# Reading a nanobody interface, substitution by substitution

Target: putative pre-16S rRNA nuclease from Ignavibacteria (the sequence may be one domain of it): METRILAIDYGLKRIGLALSDPLKIFAYPFKTLNNDNKLINDLKELVDTQGITEIVVGYPLKENGEKSSSTLEVEKFVLRLKESFKIDIILRDERYTSELAKQNILQSVTKKKKRQDKGLVDRNAACIFLQEYLDEKK

Starting design, a nanobody numbered sequentially along its chain: EVQLVESGGGLVQPGGSLRLSCAASDYTLSSAIVGWYRQAPGKGREFVAAIDWEGSIKYADSVKGRFTISRDNSKNTVYLQMNSLRAEDTAVYYCAAVFGYSLTEAYWGQGTQVTVSS

Predicted structure:
């Protein structure tokens, strides 16, 4: 049974998703979902169809390490995930990832707007922190 | 069913070089993730190197600068060039591949022995 890791960049309106390959070497952008009352059911379908055995959720602390309203919303979301799924749910500190994502977004905006870049538009923090997570396990 | 066949293993002196090949039947490696792993006796399987369809490459720290992964699409083959071989590189080397955009399933070869010995 192949296994994959799903990464979630939780937002109040939109949820950025990234997936690992079954060998857990590379992270790829996957989908963006709306944050609505169907979200948990949509995630259950993805977990089942994509062979997901671990979920990594970005944990958006302030730069001084204190919680924000975004942090508290992520904590509520993680509780809903733990109630809905039996697989491992991991929180990952986004502070360093957020800096890399800012740099990548700035470069992406300046050079790739014209080519219908769903990858560039959908390049999200989830893919970045998932790749860092995968690299640490090597 | 996908078959991956490794070749190019053998006995080599420390400091020597070998080139491993991974070939696939029935499926095109140019659209796959291809990885090399190794397993020494009594040890767990260890990641060595991988290449994806866009040419992104990862190496284990223990082999960076000595090993080079590459793909020749005309021969449907992925290579692992191993230079400056050391005794600790002795292992069975396995090729693994993930085919298709969905990235749904990984396939493994049967392995090729590499022995680095005086």

All structures and outcomes in these notes are computed predictions of binding; none comes from an assay.

## Ile33→Pro with Asp52→Trp

With Ile33→Pro and Asp52→Trp in place, the binder is predicted to bind the target far worse, so the starting design stays the working design. In that design, the binder's Ile33 (CDR1) sits against the target's Asp21, Phe26 and Tyr28, while its Asp52 (CDR2) touches Phe26 and hydrogen-bonds to Tyr28. The new pair yields no trustworthy placement, so there are no new contacts to read. One likely factor is that tryptophan is far bulkier than aspartate and lacks its charge, but the two changes are not separated.

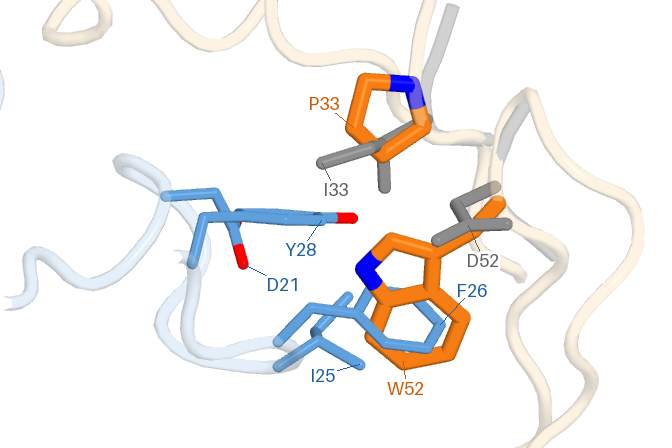
Ile33→Pro and Asp52→Trp laid onto the earlier design's pose, with the old side chains gray, the new ones orange and the target's Asp21, Ile25, Phe26 and Tyr28 blue. These views use one predicted model apiece and draw its polar contacts as dashes; some don't hold up in repeat predictions, and the text doesn't count them.

## Ala50→Ile with Ile51→Met

If you make Ala50→Ile and Ile51→Met in this binder, predicted binding to the target goes down. The working design is unchanged. Both positions lie in CDR2. Residue 50 rests on the target's Ile25 and Phe26 before and after, and residue 51 only grazes Phe26 either way. The binder's Ala106 even gains a contact with the target's Glu2. The contacts therefore don't explain the loss; crowding by the larger isoleucine is a possibility, no more.

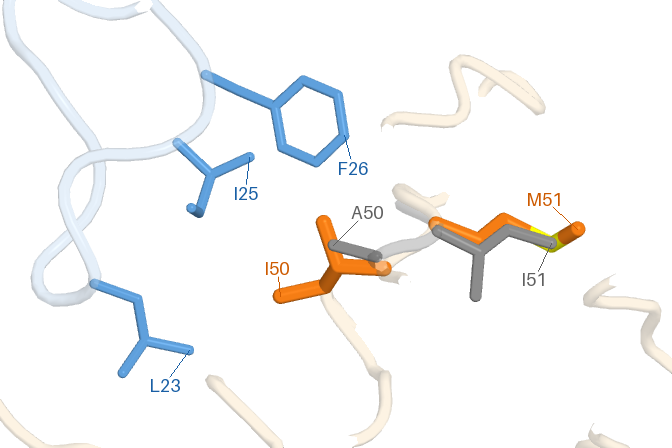
Ala50→Ile and Ile51→Met, shown with the target's Leu23, Ile25 and Phe26.

## Ser56→Arg with Thr104→Leu

Introducing Ser56→Arg and Thr104→Leu is predicted to raise binding to the target, and both substitutions enter the working design. In CDR2, Ser56 touches only the target's Phe26. Arg56 keeps that contact and adds hydrogen bonds to the backbone of Ala27 and to Gln131. In CDR3, Leu104 makes loose contacts with more of the target than Thr104 does, now reaching Met1, Arg4, Thr49 and Gln50 as well as Glu2 and Pro22. Arginine's length and hydrogen-bonding capacity plausibly help, though leucine may share the credit.

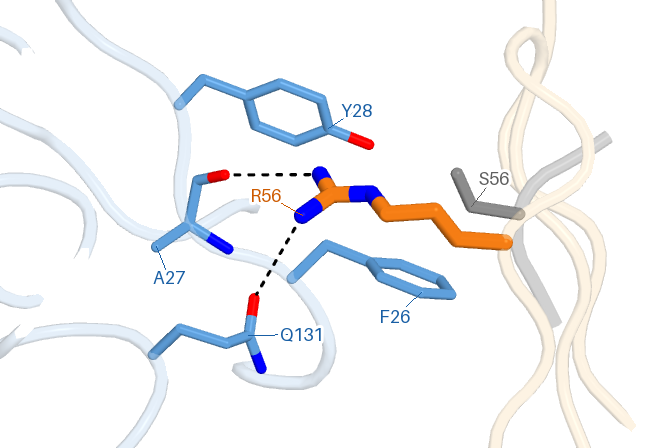
Ser56→Arg, shown with the target's Phe26, Ala27, Tyr28 and Gln131.

## Lys58→Arg with Tyr101→Phe

Computed for Lys58→Arg with Tyr101→Phe: tighter binding to the target. Both are carried forward. In CDR2, Arg58 keeps lysine's salt bridge to the target's Asp135 and its contacts with Ile25 and Phe26, and adds Gln131. In CDR3, Tyr101 has no lasting contact, whereas Phe101 settles against Leu19, Tyr28 and Phe30, and its backbone hydrogen-bonds to Arg4. Phenylalanine, lacking tyrosine's hydroxyl, probably suits these largely nonpolar neighbors.

There are costs: the binder's Arg56 loses its hydrogen bond to Gln131, and its Trp108 loses Leu23. Leu104, however, gains firmer contacts with Arg4 and Gly51. The pair's individual shares remain unknown.

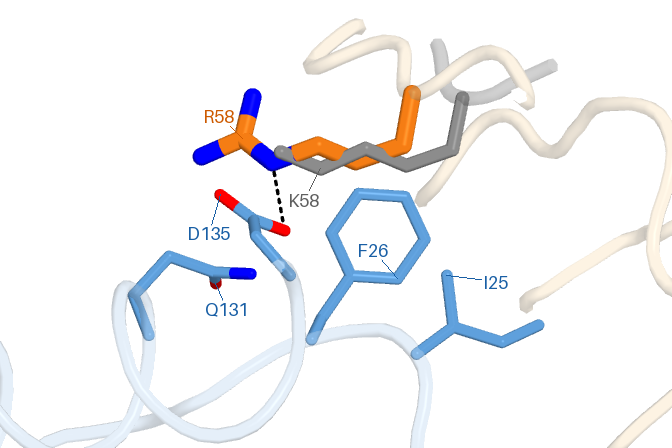
Lys58→Arg, shown with the target's Ile25, Phe26, Gln131 and Asp135.

## Ala50→Trp with Phe101→Val

With Ala50→Trp and Phe101→Val in place, the binder is predicted to bind the target far worse, and neither is kept. The working design has small Ala50 against the target's Ile25 and Phe26, and Phe101 against Leu19, Tyr28 and Phe30. The model cannot place the variant reliably, so the fate of these contacts is unknown. Tryptophan's bulk where alanine sat is a reasonable suspect, but valine, smaller and not aromatic, could be equally to blame.

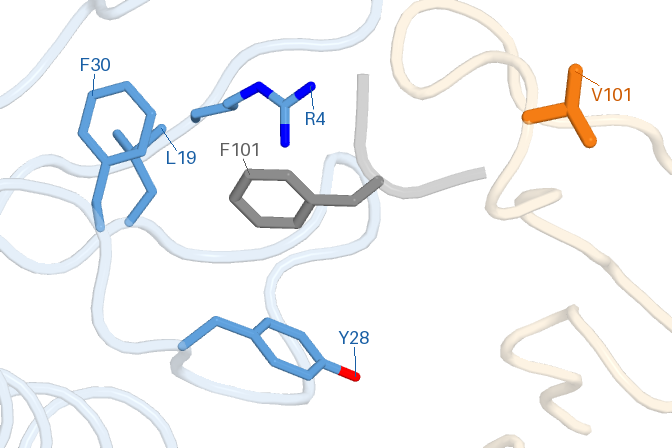
Phe101→Val laid onto the earlier design's pose, shown with the target's Arg4, Leu19, Tyr28 and Phe30.

## Ile51→His with Leu103→Ser

If you make Ile51→His and Leu103→Ser in this binder, predicted binding to the target stays about put. The working design is retained. Residue 51 in CDR2 only skims the target's Phe26, whether isoleucine or histidine. In CDR3, Leu103 offers a backbone hydrogen bond to Arg4; Ser103 keeps only slight contact with Arg4 and Pro22. The binder's Leu104 also lets go of Gly51. Since neither original side chain is deeply engaged, a small effect is unsurprising.

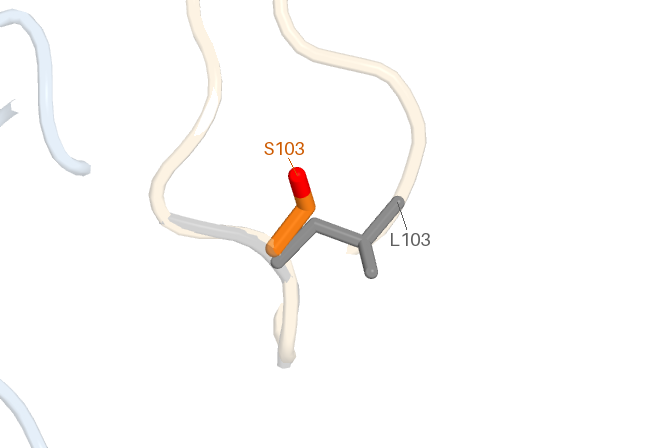
Leu103→Ser, with no target residue close enough to be drawn.

## Ala50→Ser with Ser102→His

Introducing Ala50→Ser and Ser102→His is predicted to lower binding to the target, so the working design stands. Ser50 in CDR2 still lies on the target's Ile25 and Phe26, and residue 102 in CDR3 makes only marginal contact with Arg4 in either form. The binder's Leu104 loses Gly51, but the same loss accompanied a neutral result in the previous design, so it is a weak explanation. Serine's added polarity beside two nonpolar residues may matter; histidine's part is unresolved.

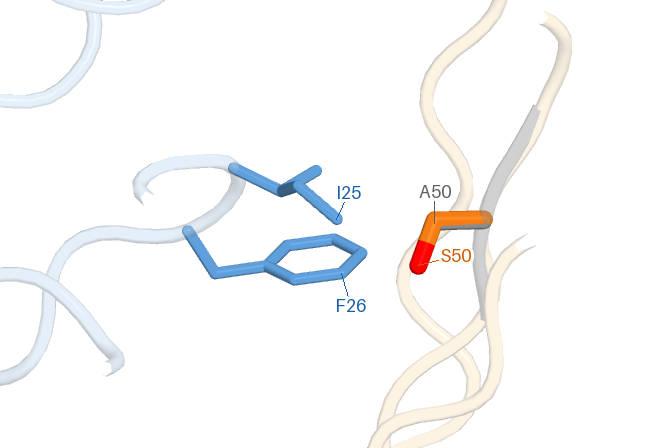
Ala50→Ser, shown with the target's Ile25 and Phe26.

## Asp52→Glu with Arg56→Phe

Computed for Asp52→Glu with Arg56→Phe: weaker binding to the target. Both are dropped. In CDR2, Glu52 preserves aspartate's contact with the target's Phe26 and its hydrogen bond to Tyr28. Phe56 is different: it merely brushes Phe26 and loses arginine's hydrogen bond to the backbone of Ala27. Phenylalanine's side chain cannot form such a bond, which points toward position 56, though glutamate's extra length is not cleared. Elsewhere, the binder's Ile33 loses Tyr28 and its Leu104 loses Gly51.

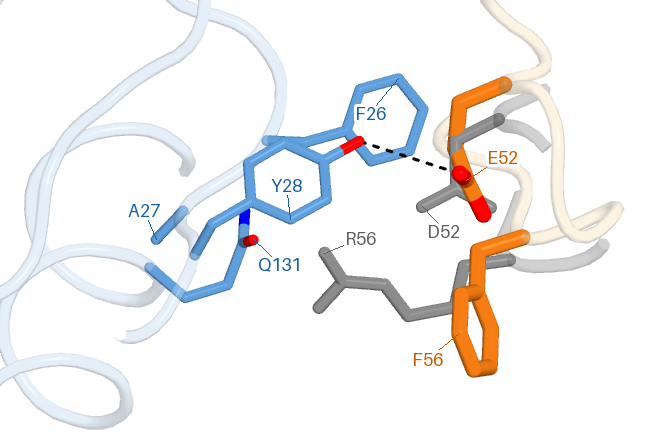
Asp52→Glu and Arg56→Phe, shown with the target's Phe26, Ala27, Tyr28 and Gln131.

## Asp52→Ser with Leu104→Phe

With Asp52→Ser and Leu104→Phe in place, the binder is predicted to bind the target far worse, and the working design is unchanged. Ser52 in CDR2 still touches the target's Phe26 but loses the hydrogen bond to Tyr28. In CDR3, Leu104 contacts Arg4, Gln50 and Gly51; Phe104 holds only Gln50. The whole pose shifts, and the binder's Phe101 gives up Arg4, Leu19 and Tyr28. Phenylalanine's larger ring may not fit where leucine did, but the damage cannot be divided between the two changes.

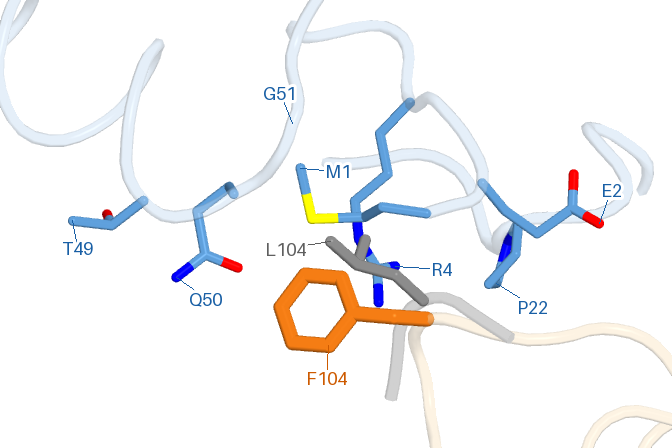
Leu104→Phe, shown with the target's Met1, Glu2, Arg4, Pro22, Thr49, Gln50 and Gly51.

## Ile33→Leu with Glu105→Thr

If you make Ile33→Leu and Glu105→Thr in this binder, predicted binding to the target goes up. Both join the working design. Leu33 in CDR1 keeps the target's Asp21 and Phe26 but loses Tyr28. Residue 105 in CDR3 has no lasting target contact before or after, and the binder's Leu104 loses Gly51. The contacts shrink slightly while the prediction improves, so they don't explain the gain. What can be said is that leucine, like isoleucine, keeps a nonpolar side chain against Phe26.

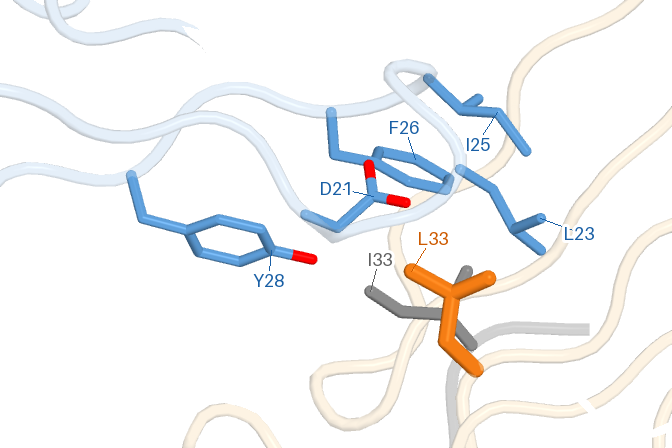
Ile33→Leu, shown with the target's Asp21, Leu23, Ile25, Phe26 and Tyr28.

## Thr28→Ser with Leu103→Asp

Introducing Thr28→Ser and Leu103→Asp is predicted to leave binding to the target about intact, and neither is adopted. Residue 28 in CDR1 has no lasting contact with the target in either form. Residue 103 in CDR3 makes only slight contact with the target's Arg4 and Pro22, as leucine or as aspartate. The binder's Leu104 loses Gln50, with no clear penalty. Position 103 now accepts a small polar residue and a charged one at little predicted cost, which fits its peripheral role.

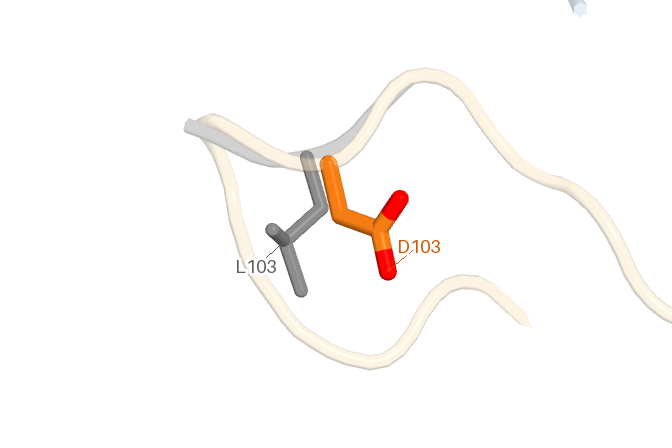
Leu103→Asp, with no target residue close enough to be drawn.

## Thr28→Ser with Gly100→Ser

Computed for Thr28→Ser with Gly100→Ser: weaker binding to the target. The working design stays. Neither residue has a lasting contact with the target, before or after. The change shows up next door in CDR3, where the binder's Phe101 loses its backbone hydrogen bond to Arg4 and its contacts with Leu19 and Tyr28; Trp108 regains Leu23. Thr28→Ser was nearly neutral in the previous design, so suspicion falls on Gly100→Ser. Glycine is the most flexible residue, and losing that freedom may disturb its neighbor.

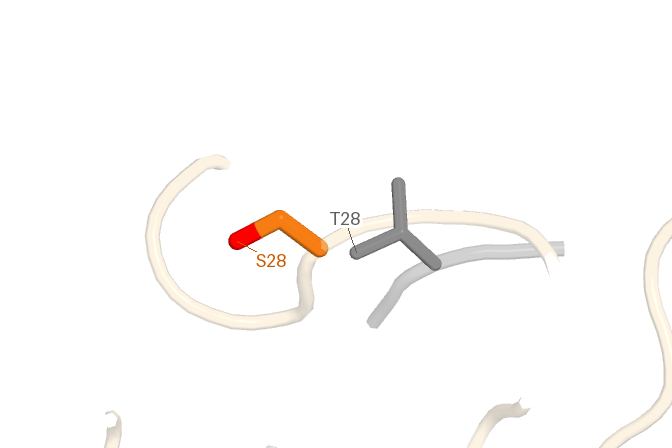
Thr28→Ser, with no target residue close enough to be drawn.

## Leu33→Met with Arg58→Gln

With Leu33→Met and Arg58→Gln in place, the binder is predicted to bind the target worse, so both are left out. Met33 in CDR1 actually gains contacts, adding the target's Leu23 and Ile25 to Asp21 and Phe26, and the binder's Trp53 gains Asp21. In CDR2, Gln58 swaps Gln131 for Lys138 and has a hydrogen bond to Asp135 where arginine has a salt bridge. Neutral glutamine cannot supply the lost charge pairing, a likely reason for the drop, although methionine's effect is not isolated.

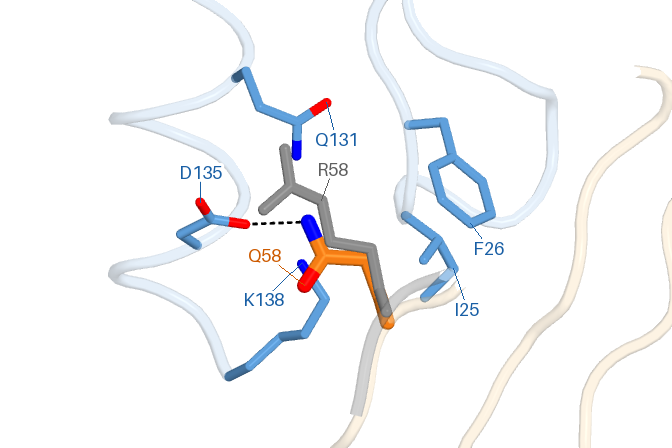
Arg58→Gln, shown with the target's Ile25, Phe26, Gln131, Asp135 and Lys138.

## Trp53→Val with Ser102→Glu

If you make Trp53→Val and Ser102→Glu in this binder, predicted binding to the target goes down. The working design is kept. Trp53 in CDR2 lies against the target's Tyr28; Val53 has no lasting contact at all. Residue 102 in CDR3 stays at the margin of Arg4, and glutamate's negative charge brings no closer contact with that positive residue. The loss of a large aromatic surface beside Tyr28 is the more visible change, but the pair is untested apart.

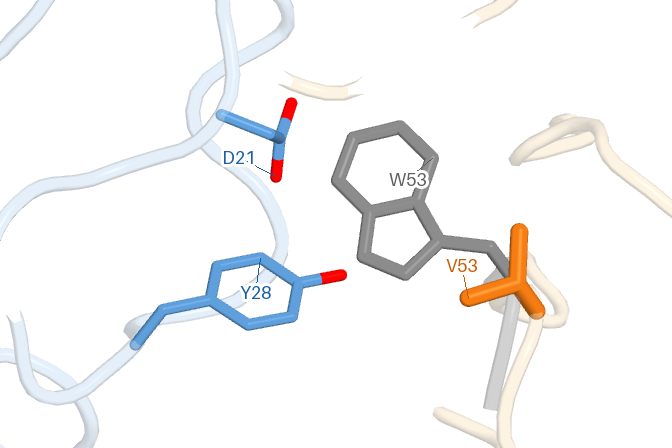
Trp53→Val, shown with the target's Asp21 and Tyr28.

## Leu33→Lys with Arg56→Asp

Introducing Leu33→Lys and Arg56→Asp is predicted to lower binding to the target by a large margin, and neither is kept. The working design has Leu33 in CDR1 against the target's Asp21 and Phe26, and Arg56 in CDR2 touching Phe26 and hydrogen-bonding to the backbone of Ala27. The variant has no dependable pose, so its contacts are unknown. A charged lysine is probably a poor replacement for leucine beside Phe26, yet Arg56→Asp, which reverses a charge and shortens the side chain, may contribute as much.

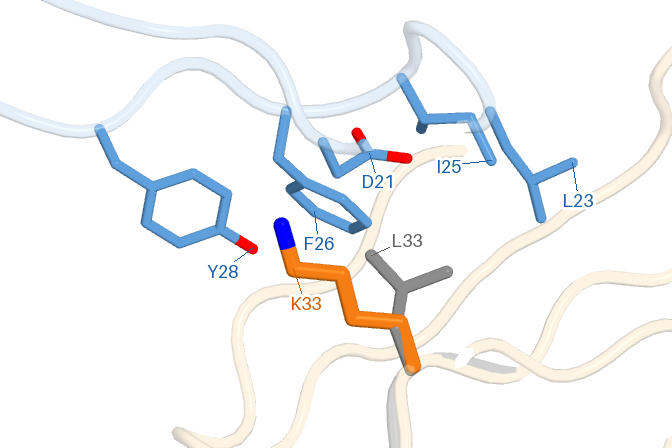
Leu33→Lys laid onto the earlier design's pose, shown with the target's Asp21, Leu23, Ile25, Phe26 and Tyr28.

## Asp52→Leu with Arg58→Gln

Computed for Asp52→Leu with Arg58→Gln: far weaker binding to the target. The working design remains. In CDR2, Leu52 still touches the target's Phe26 but cannot replace aspartate's hydrogen bond to Tyr28. Gln58 again trades the salt bridge with Asp135 for a hydrogen bond. The binder's Tyr37 and Ala96 gain Leu23, while Phe101 loses Arg4 and Leu19, and Leu104 loses its backbone pairing with Glu2. Arg58→Gln cost less alongside Leu33→Met, which hints that Asp52→Leu adds harm of its own.

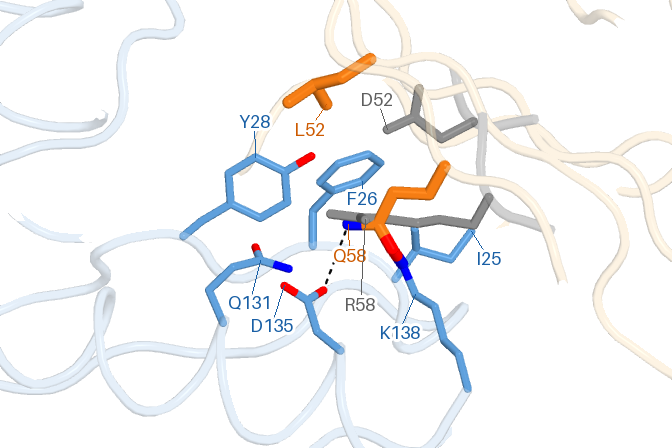
Asp52→Leu and Arg58→Gln, shown with the target's Ile25, Phe26, Tyr28, Gln131, Asp135 and Lys138.

## Arg58→Val with Phe101→Tyr

With Arg58→Val and Phe101→Tyr in place, the binder is predicted to bind the target far worse, and both are rejected. Val58 in CDR2 touches the target's Phe26 and Lys138 but loses Ile25, Gln131 and the salt bridge to Asp135. Tyr101 in CDR3 keeps the backbone hydrogen bond to Arg4 and the contact with Tyr28, but loses Leu19 and Phe30. Uncharged valine cannot pair with Asp135, which probably accounts for part of the drop; tyrosine's share is open.

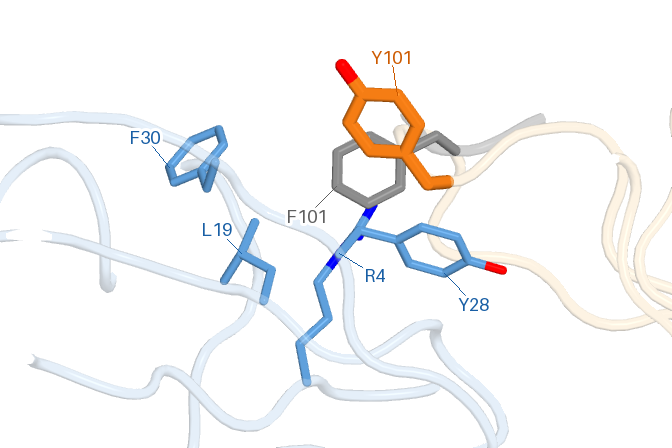
Phe101→Tyr, shown with the target's Arg4, Leu19, Tyr28 and Phe30.

## Asp52→Ile with Arg58→Tyr

If you make Asp52→Ile and Arg58→Tyr in this binder, predicted binding to the target goes down sharply. Neither is carried forward. These CDR2 residues supply the hydrogen bond to the target's Tyr28 and the salt bridge to its Asp135. No reliable pose emerges for the variant, so what replaces them cannot be read. Both substitutions remove a charged side chain, a plausible common cause.

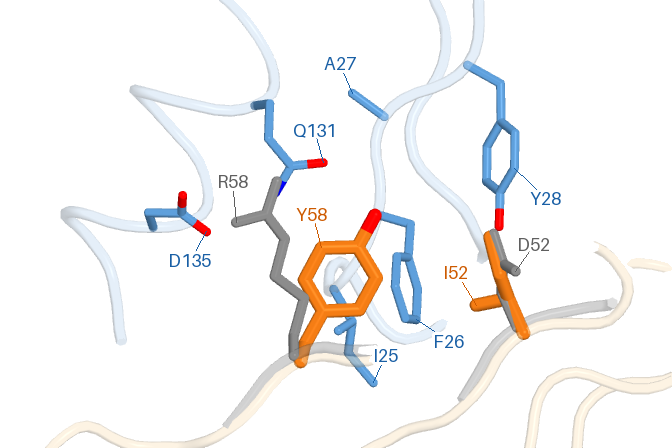
Asp52→Ile and Arg58→Tyr laid onto the earlier design's pose, shown with the target's Ile25, Phe26, Ala27, Tyr28, Gln131 and Asp135.

## The best design

The best design is the working design as it now stands, with Ile33→Leu, Ser56→Arg, Lys58→Arg, Tyr101→Phe, Thr104→Leu and Glu105→Thr. It is predicted to bind far better than the starting design, with a confidently modelled interface.

Best design: EVQLVESGGGLVQPGGSLRLSCAASDYTLSSALVGWYRQAPGKGREFVAAIDWEGRIRYADSVKGRFTISRDNSKNTVYLQMNSLRAEDTAVYYCAAVFGFSLLTAYWGQGTQVTVSS

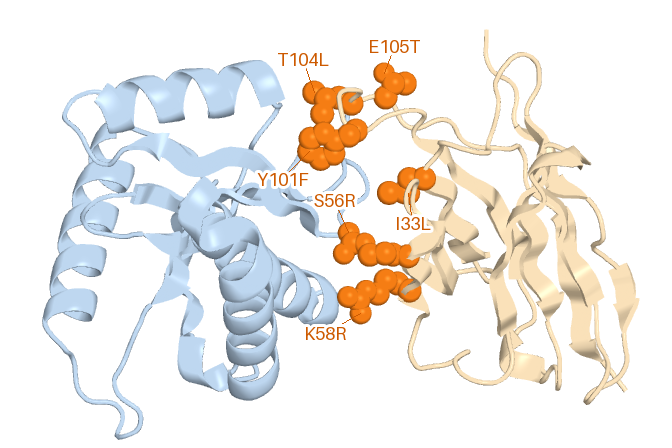
The whole final complex, with the target pale blue, the binder pale orange and the side chains that differ from the start shown as orange spheres.

## What this target wants from a binder

The predictions favor a CDR2 that combines charge with close packing. Position 58 wants arginine, facing the target's Asp135; every neutral replacement tried there comes with a loss. Position 52 wants aspartate, bonded to Tyr28. Even glutamate, which keeps that bond, appears in a weaker design, though Arg56→Phe accompanies it. Position 56 favors arginine, which reaches the backbone of Ala27. Position 50 favors small, nonpolar alanine beside Ile25 and Phe26, and position 53 favors tryptophan against Tyr28.

In CDR1, position 33 favors leucine near Phe26; proline and lysine both appear in much weaker designs. In CDR3, position 101 favors phenylalanine among Leu19, Tyr28 and Phe30, and position 104 favors leucine over the bulkier phenylalanine. Gly100 is probably best left alone. Position 103 is tolerant, so it offers room for other goals.

What to avoid, then, is neutralizing the charges at 52 and 58, enlarging residue 50, or trimming the aromatic residues at 53 and 101. Because substitutions came in pairs, most of these lessons are leanings rather than isolated effects. Contact counting is also an imperfect guide: some designs gain contacts and are still predicted to bind worse.